# An antibody Fv against ribosome modulation factor

The antibody covers two neighbouring surfaces of ribosome modulation factor from Paenarthrobacter: a helical face mixing aromatic and charged side chains, and a loop presenting a lysine and a leucine. All structures and outcomes here are computed, and none has been measured in a laboratory.

Target: MSPTLSNAEILRCQQEGYNAYLEGKQPRACPYKLGTPEGEAMGDAWFRGYAASKTDRAKANKASEQTGSQ

Starting design: VH: QVQLQESGPGLVKPSETLSLTCTVSGGGNTIGVHEWGWIRQPPGKGLEWIGSIQDGEPTKYNPSLKSRVTISVDTSKNQFSLKMNSMTAADTAVYYCARIAHEKLDDDPDVEFEVFNYWGQGTLVTVSS VL: QSALTQPPSVSGAPGQRVAISCTGSSALIGKDNPVHWYQQLPRTAPKLLIYGNSLRYSGVPDRFSGSQSGTSASLVITGLQPEDEADYFCQSTDSRTGALVFGTGTKVTVL

The two are predicted to dock like this:
């Protein structure tokens, strides 16, 4: 059976992952388990949010380096 | 759906360096947050873990291979790579890339473990003069 | 240099039960070293089957089960079917080195 997560559930999991990076948590802090379609879908969303947060921080750091080098 | 695809030469001369790349697609832009591994299998034989990489962490290597193996990741290309120096006939094998999942036991969450839950199709590398 | 040992082959008729053992040192199998199992169908990549000793991965039929006791683990296939003919590998982590270690592999033949 394919998982039937709502868009709201997906966004919640993405936001949790996004915040986890900001809080300094490691990727292994993902609370969602293997072995069911729902757990894997929630985990995928969480990791996408985590990765987006990491990317946003990298962009912010690069912008600060350019400003500091002027 | 996450997909992994190995690429590189199918034939390597003895003493030369093997260079393989695994391209990851279908998972969004998440290569920099997962752990990735290389595994090999000599024809008709068993599986051997070569090493694993997670961006920003020290790379892990099989102690028996560590002296001649380098694994790297390029997050901008959604790729991770294997280099293995000093190839011999004993290194002839199918080489797999895989994604590693990290989990905890339900009964004892202090016990953590790693499994390979997505695999590439594998690429045969033959070492022959 | 740690080894997870499996029998080279086991066989059974359709509908029967087969069991595959995986044995190692206490650095490889124990309460802190769960055992995982992979199925490799002919000419394909391995696929995760059982993890954390006894949990079935998504899509795995319940005729596959796993267990661990002491320094030994077991994969059991009940109701053996022709499509179960494959190689099976156990895997754990060496607690001394952190190395990921695969078993020697078992060919299951369906008679």
């Amino acid at each position: 059976m394919s998982p039937t997560l709502s868009n709201a559930e997906i966004l919640r999991c993405q936001q949790e992952g996004y915040n986890a990076y900001l809080e300094g948590k490691q990727p292994r802090a993902c609370p969602y388990k293997l072995g069911t379609p729902e757990g894997e879908a929630m985990g995928d969303a969480w990791f996408r949010g985590y990765a987006a947060s990491k990317t946003d921080r990298a962009k912010a750091n690069k912008a600060s380096e350019q400003t500091g080098s002027q | 759906q996450v997909q992994l695809q190995e690429s590189g030469p199918g034939l390597v001369k003895p003493s030369e360096t093997l260079s393989l790349t695994c391209t990851v697609s279908g998972g969004g832009n998440t290569i920099g947050v997962h752990e990735w591994g290389w595994i090999r299998q000599p024809p008709g034989k068993g599986l051997e873990w070569i090493g694993s990489i997670q961006d920003g962490e020290p790379t892990k290597y099989n102690p028996s291979l560590k002296s001649r193996v380098t694994i790297s990741v390029d997050t901008s290309k959604n790729q991770f790579s294997l280099k293995m120096n000093s190839m011999t006939a004993a290194d002839t094998a199918v080489y797999y890339c895989a994604r590693i999942a990290h989990e905890k036991l339900d009964d004892d969450p202090d016990v953590e473990f790693e499994v390979f839950n997505y695999w590439g199709q594998g690429t045969l590398v033959t070492v022959s003069s | 240099q740690s080894a997870l040992t499996q029998p080279p082959s086991v066989s059974g008729a359709p509908g029967q039960r087969v069991a595959i053992s995986c044995t190692g040192s206490s650095a490889l199998i124990g309460k802190d070293n769960p055992v995982h199992w992979y199925q490799q169908l002919p000419r394909t990549a391995p696929k995760l089957l059982i993890y954390g000793n006894s949990l079935r991965y998504s899509g795995v039929p319940d005729r596959f089960s796993g267990s661990q006791s002491g320094t030994s683990a077991s994969l059991v296939i009940t109701g053996l079917q022709p499509e179960d003919e494959a190689d099976y590998f156990c895997q754990s982590t060496d607690s001394r080195t952190g190395a990921l270690v695969f078993g020697t592999g078992t060919k299951v033949t369906v008679l």

Numbering is sequential along each chain. Binder residues carry VH or VL, and unprefixed residues belong to the target. Initially, CDR-H1 lies against the helix around Phe47 and Ala51, CDR-H2 reaches Lys54, and CDR-H3 and VL meet the loop around Leu34. Each trial modifies the incumbent, the best design so far.

## Across the helix and loop

Trial 1. What follows from VH R99D + VH E112Q + VL Y57F?

Result: The variant scores far below the starting design. Beforehand, VH Arg99 grazes Asp44, VH Glu112 forms a salt bridge with Arg28, and VL Tyr57 rests against Leu34 and Glu40. Afterwards, no reliable complex is predicted. Placing an acid near Asp44 and neutralizing a salt bridge could both hurt, but the substitutions cannot be separated.

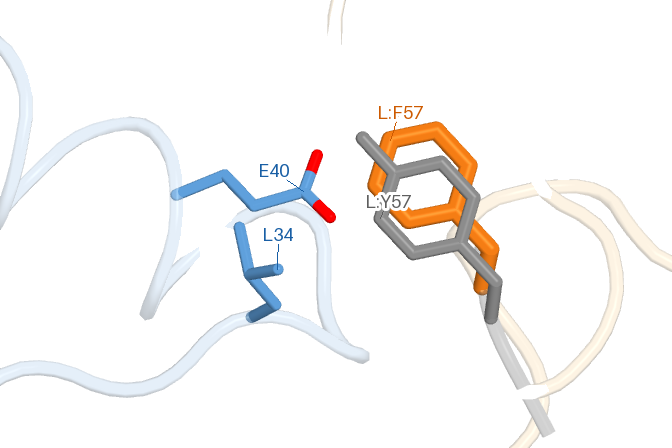
VL Y57F beside Leu34 and Glu40, with the old side chain gray, the new one orange and target residues blue. Each close-up shows one of several predicted models, with close polar atoms joined by dashes; the discussion ignores those that don't recur across predictions.

Trial 2. How does VH V33M + VH H34Y + VH Y118H fare?

Result: It is predicted to bind far worse. In the incumbent, VH Val33 sits against Phe47, Tyr50 and Ala51, VH His34 meets Phe47, and VH Tyr118 skims Glu40. The variant cannot be placed with confidence, perhaps because two larger side chains crowd the helix.

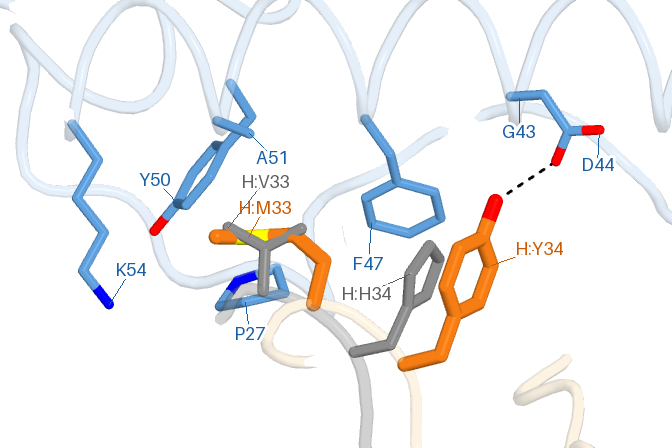
VH V33M + VH H34Y near Phe47, Tyr50 and Ala51.

Trial 3. What does the added charge of VL L55K do?

Result: Predicted binding is about the same. Neither side chain holds a steady target contact here, and VL Tyr57 loses its packing against Leu34 at no apparent cost. The starting design stays.

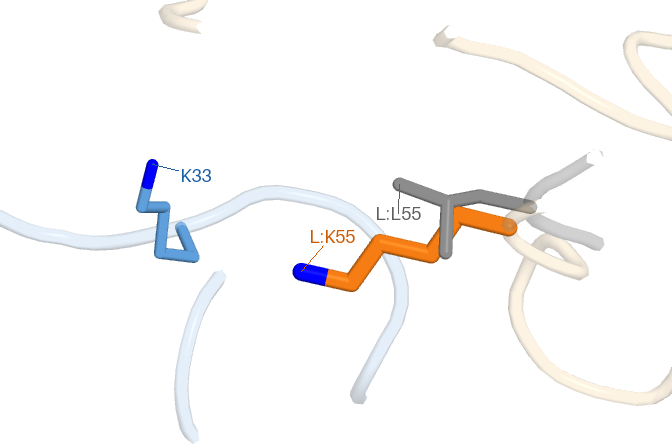
VL L55K with Lys33.

Trial 4. What about VH G32H + VH R99Q + VL S58N?

Result: The combination scores level with the incumbent and is not kept. VH His32 adds contacts with Ala51 and Thr55, VH Gln99 loses the arginine's faint touch on Asp44, and packing at VL position 58 shifts from Gly35 to Thr36 and Pro37. Gains and losses may be cancelling.

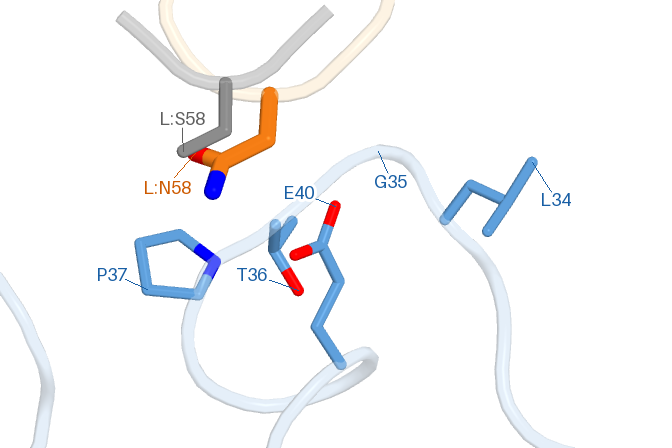
VL S58N beside Gly35, Thr36 and Pro37.

## CDR-H1, CDR-H2 and the VL edge

Trial 5. What happens with VH G32H alone?

Result: It is expected to enhance affinity and becomes the incumbent. Glycine offers only a backbone hydrogen bond to Lys54. Histidine keeps that bond, lies against Ala51 and Lys54, and hydrogen-bonds to Thr55 and the Ala51 backbone. VH Thr30 also gains contact with Ala51. A ring that both packs and makes polar bonds seems well suited to this stretch of helix.

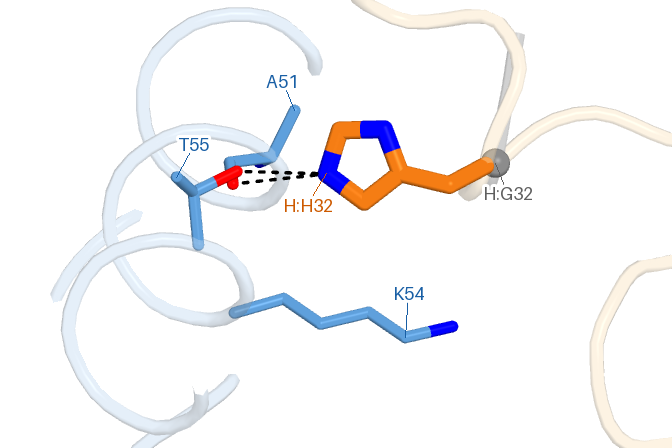
VH G32H with Ala51, Lys54 and Thr55.

Trial 6. Where does VH V33N + VL Y51N + VL R56L land?

Result: It scores far below the incumbent, with no dependable binding geometry. The substitutions replace VH Val33 against Tyr50 and Ala51, VL Tyr51 against Leu34 and Gly35, and VL Arg56 at the fringe of Gly35. Polar asparagines plausibly serve poorly at the two packing sites.

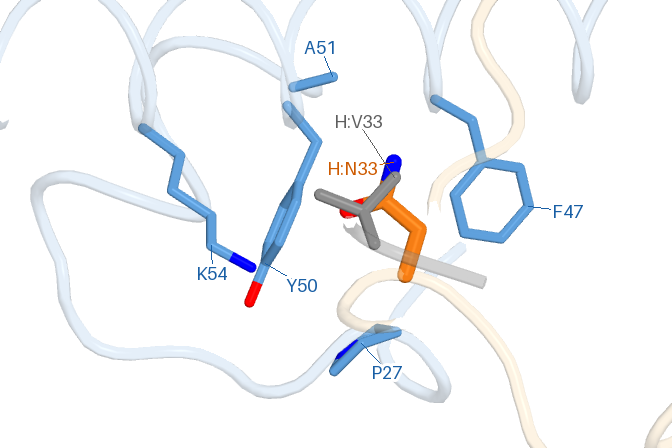
VH V33N near Phe47, Tyr50 and Ala51.

Trial 7. How does the helix receive VH T30Q?

Result: This substitution is expected to reduce affinity sharply. Threonine touches both Arg48 and Ala51, whereas glutamine keeps only Arg48. A short, branched side chain may fit better than a flexible one, although the lost contact hardly explains so large a drop.

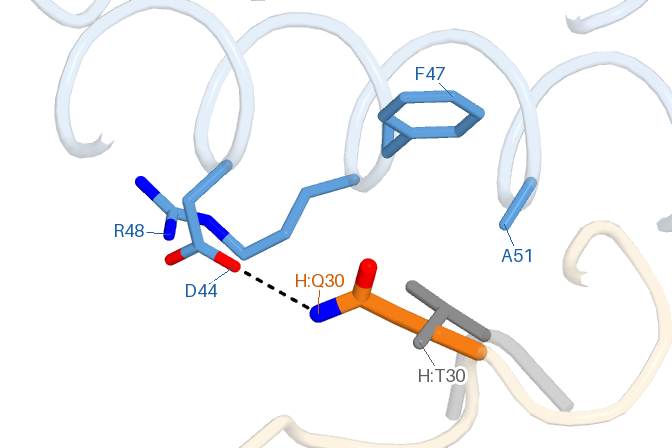
VH T30Q beside Arg48 and Ala51.

Trial 8. What comes of removing a side chain with VL S58G?

Result: Expected affinity hardly moves, and the incumbent stays. Serine only brushes Gly35, Thr36, Pro37 and Glu40. Glycine makes a backbone-to-backbone hydrogen bond with Gly35, and VH Tyr118 gains a bond to Glu40, yet these bring no clear benefit.

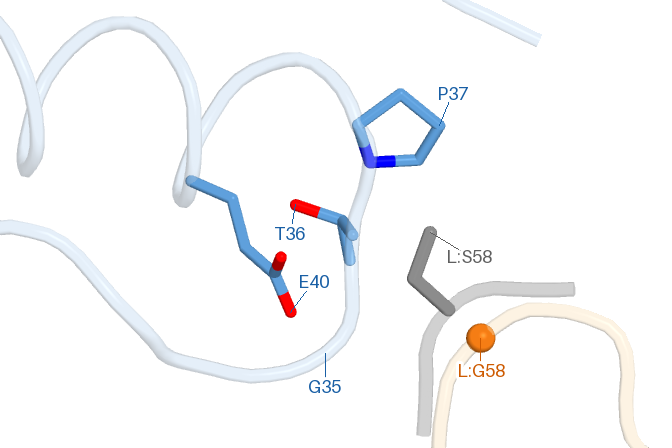
VL S58G with Gly35, Thr36, Pro37 and Glu40.

Trial 9. What difference does one extra carbon make in VH V33I?

Result: The variant is predicted to bind far worse. Isoleucine retains Tyr50 and Ala51 and also reaches Phe47, but the hydrogen bond from VH His32 to Thr55 and the salt bridge from VH Asp55 to Lys54 both disappear. The added bulk probably displaces these neighbours.

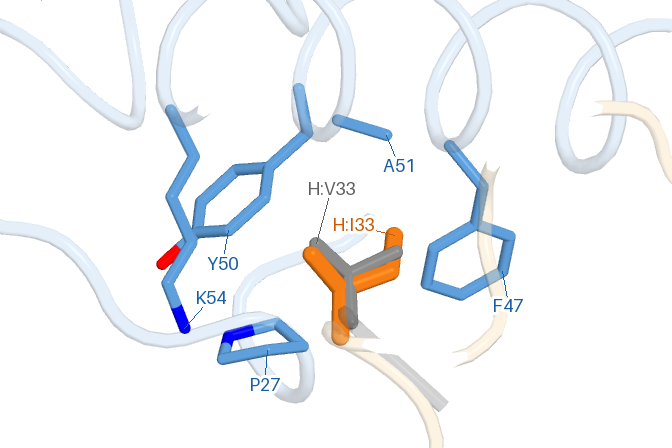
VH V33I among Phe47, Tyr50, Ala51 and Lys54.

Trial 10. And exchanging an acid for a ring, with VH D55F?

Result: It scores far below the incumbent. Aspartate pairs with the positive charge of Lys54, while phenylalanine scarcely meets that residue. The salt bridge appears to matter.

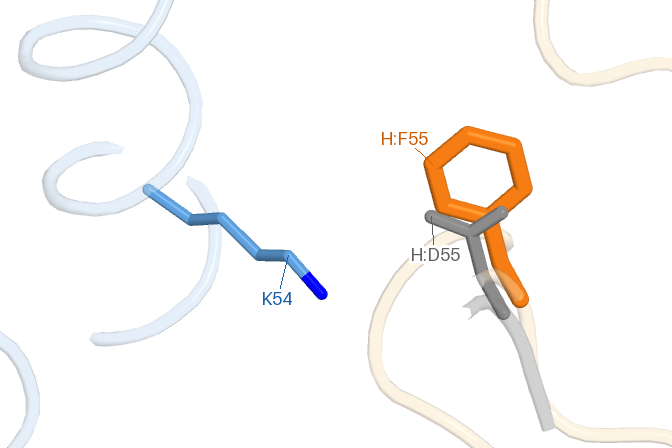
VH D55F beside Lys54.

Trial 11. How does VH N29L + VH D55A + VL R56T compare?

Result: The set is expected to reduce affinity greatly. VH Ala55 cannot form the Lys54 salt bridge, and VH His32 loses its bond to Thr55. VH position 29 gives up a marginal contact with Ala51, while VL position 56 still grazes Gly35. Given trial 10, the missing aspartate is the likeliest cause.

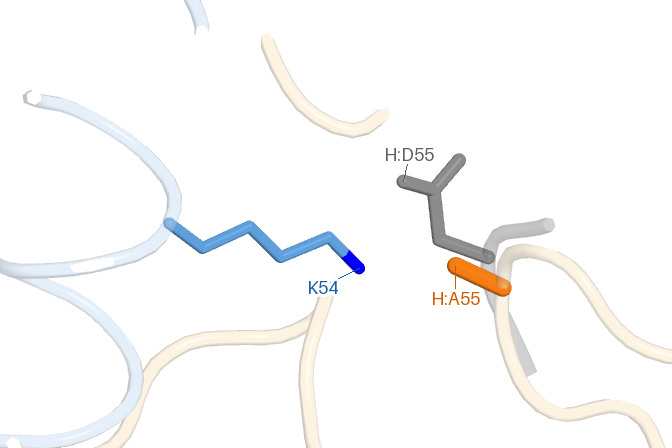
VH D55A beside Lys54.

## Around Leu34 and Asp44

Trial 12. What does dropping a framework hydroxyl, VL Y51F, do?

Result: The variant is predicted to bind better and takes over as incumbent. The ring stays against Leu34 and Gly35, though its hydrogen bond to the Leu34 backbone goes. Packing between VH Ala101 and Leu34 and the salt bridge between VH Glu103 and Lys33 are also lost. These contacts do not explain the gain; possibly the hydroxyl costs more to bury than its bond repays.

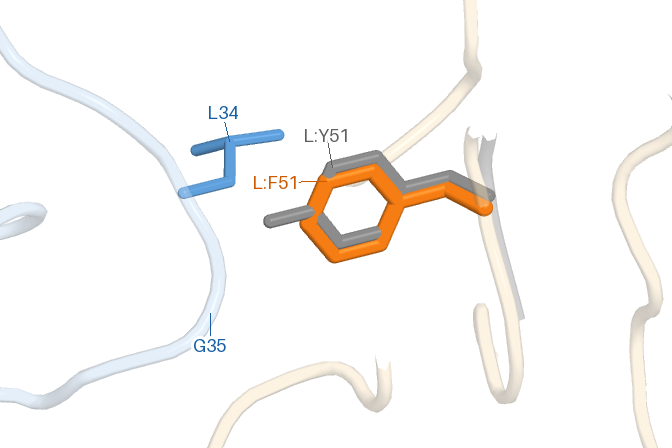
VL Y51F against Leu34 and Gly35.

Trial 13. What follows from VH V33Y + VH Q54L + VH R99Y?

Result: It scores far below the incumbent, and no trustworthy complex emerges. In the incumbent, VH Arg99 now forms a salt bridge with Asp44, VH Val33 meets Tyr50 and Ala51, and VH Gln54 skims Pro27. Both the lost charge and a bulky ring against the helix could contribute.

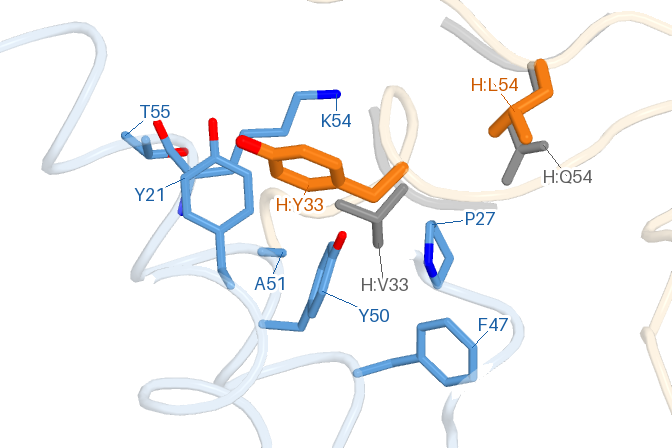
VH V33Y + VH Q54L, laid onto the earlier design's pose, near Pro27, Phe47 and Tyr50.

Trial 14. What about VH R99I by itself?

Result: It is predicted to bind much worse. The Asp44 salt bridge vanishes, and isoleucine finds no lasting contact. Arginine's reach and charge seem important, which suggests that VH R99Q may have offset the histidine's benefit in trial 4.

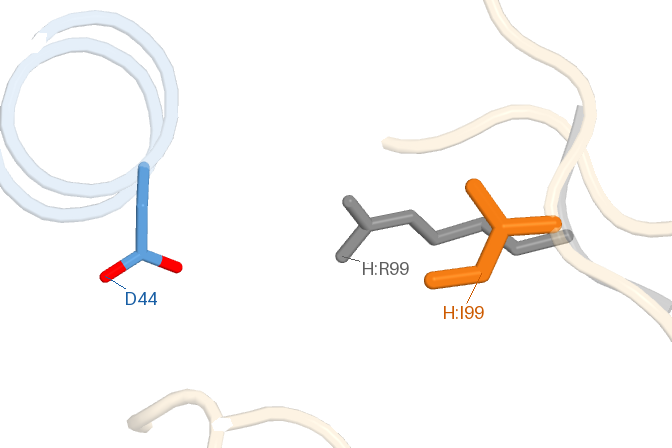
VH R99I with Asp44.

Trial 15. How does VL R96S, in CDR-L3, fare?

Result: Modelled binding is essentially unchanged, so the incumbent stands. Neither arginine nor serine engages the target steadily from this position.

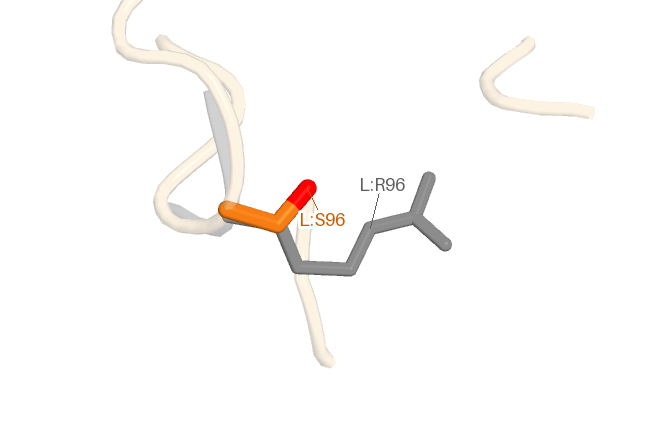
VL R96S, with no target residue close enough to draw.

Trial 16. What does the larger side chain of VH A101F bring?

Result: The variant scores below the incumbent. Phenylalanine presses against Leu34, which alanine only grazes, and VH Glu103 regains its salt bridge with Lys33. The added contacts leave the decline unexplained, though the ring may strain CDR-H3.

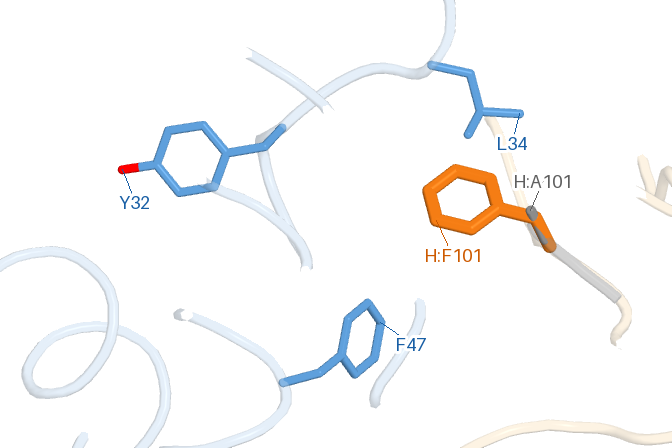
VH A101F near Tyr32, Leu34 and Phe47.

Trial 17. Where does VH E103D + VH N117Q + VL L55K land?

Result: It scores above the incumbent, and all three substitutions are carried forward. VH Asp103 preserves the glutamate's packing against Lys33 and Leu34 and its bond to the Leu34 backbone, while restoring the Lys33 salt bridge. VL Lys55 bonds to that backbone too, where leucine had no steady contact. VH position 117 still only brushes Leu34, and VL Tyr57 loses its packing there. The shorter acid may position its charge better, but no substitution can take sole credit, and VL L55K alone is neutral in trial 3.

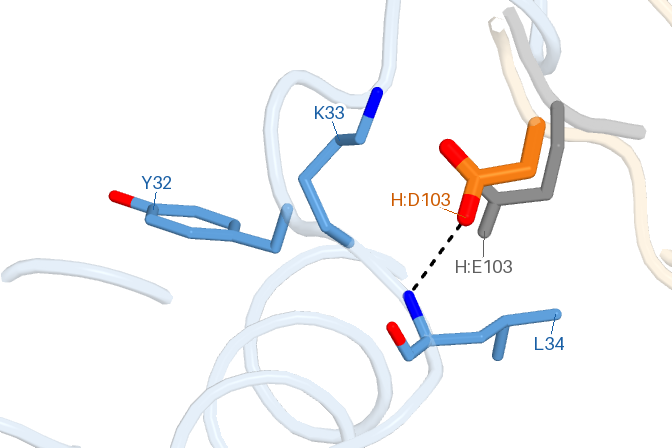
VH E103D with Tyr32, Lys33 and Leu34.

Trial 18. What does VL S58N do on this background?

Result: It is predicted to bind about equally well and is not adopted. Serine now lies against Thr36 and Pro37 and bonds to Glu40; asparagine keeps Pro37 and makes a backbone bond with Gly35. VH Gln117 and VL Tyr57 gain bonds to Glu40, while VL Lys55 loses its bond to Leu34. The exchanges appear to balance.

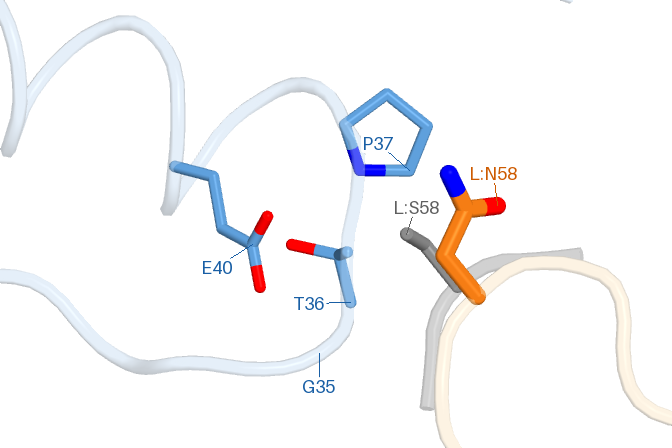
VL S58N with Gly35, Thr36, Pro37 and Glu40.

## The whole interface

The best design comes from trial 17 and is predicted to bind far better than the start, with a confidently modelled interface. It carries VH G32H + VH E103D + VH N117Q + VL Y51F + VL L55K.

Final design: VH: QVQLQESGPGLVKPSETLSLTCTVSGGGNTIHVHEWGWIRQPPGKGLEWIGSIQDGEPTKYNPSLKSRVTISVDTSKNQFSLKMNSMTAADTAVYYCARIAHDKLDDDPDVEFEVFQYWGQGTLVTVSS VL: QSALTQPPSVSGAPGQRVAISCTGSSALIGKDNPVHWYQQLPRTAPKLLIFGNSKRYSGVPDRFSGSQSGTSASLVITGLQPEDEADYFCQSTDSRTGALVFGTGTKVTVL

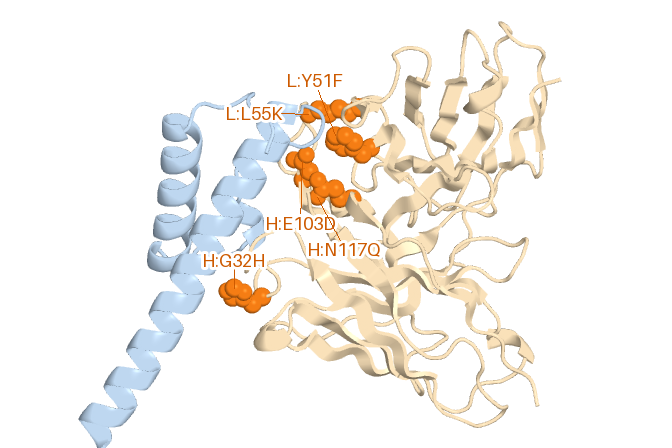
The final complex, with the target pale blue, the binder pale orange and side chains that differ from the start as orange spheres.

Along the helix, the predictions favor histidine at VH 32, reaching Ala51, Lys54 and Thr55, flanked by compact VH Thr30 and VH Val33. They also favor keeping two charge pairs: VH Asp55 with Lys54, and VH Arg99 with Asp44.

At the loop, they favor phenylalanine at VL 51 against Leu34 and Gly35, and a small side chain at VH 101. VH Asp103, which joins VH Asp106 in pairing with Lys33, is favored as part of a set with VH Gln117 and VL Lys55. VL positions 58 and 96 tolerate the alternatives tried.

The predictions argue against enlarging VH 30, 33 or 101, and against removing the charge at VH 55 or 99. An added contact is worth judging by what happens to the interactions around it.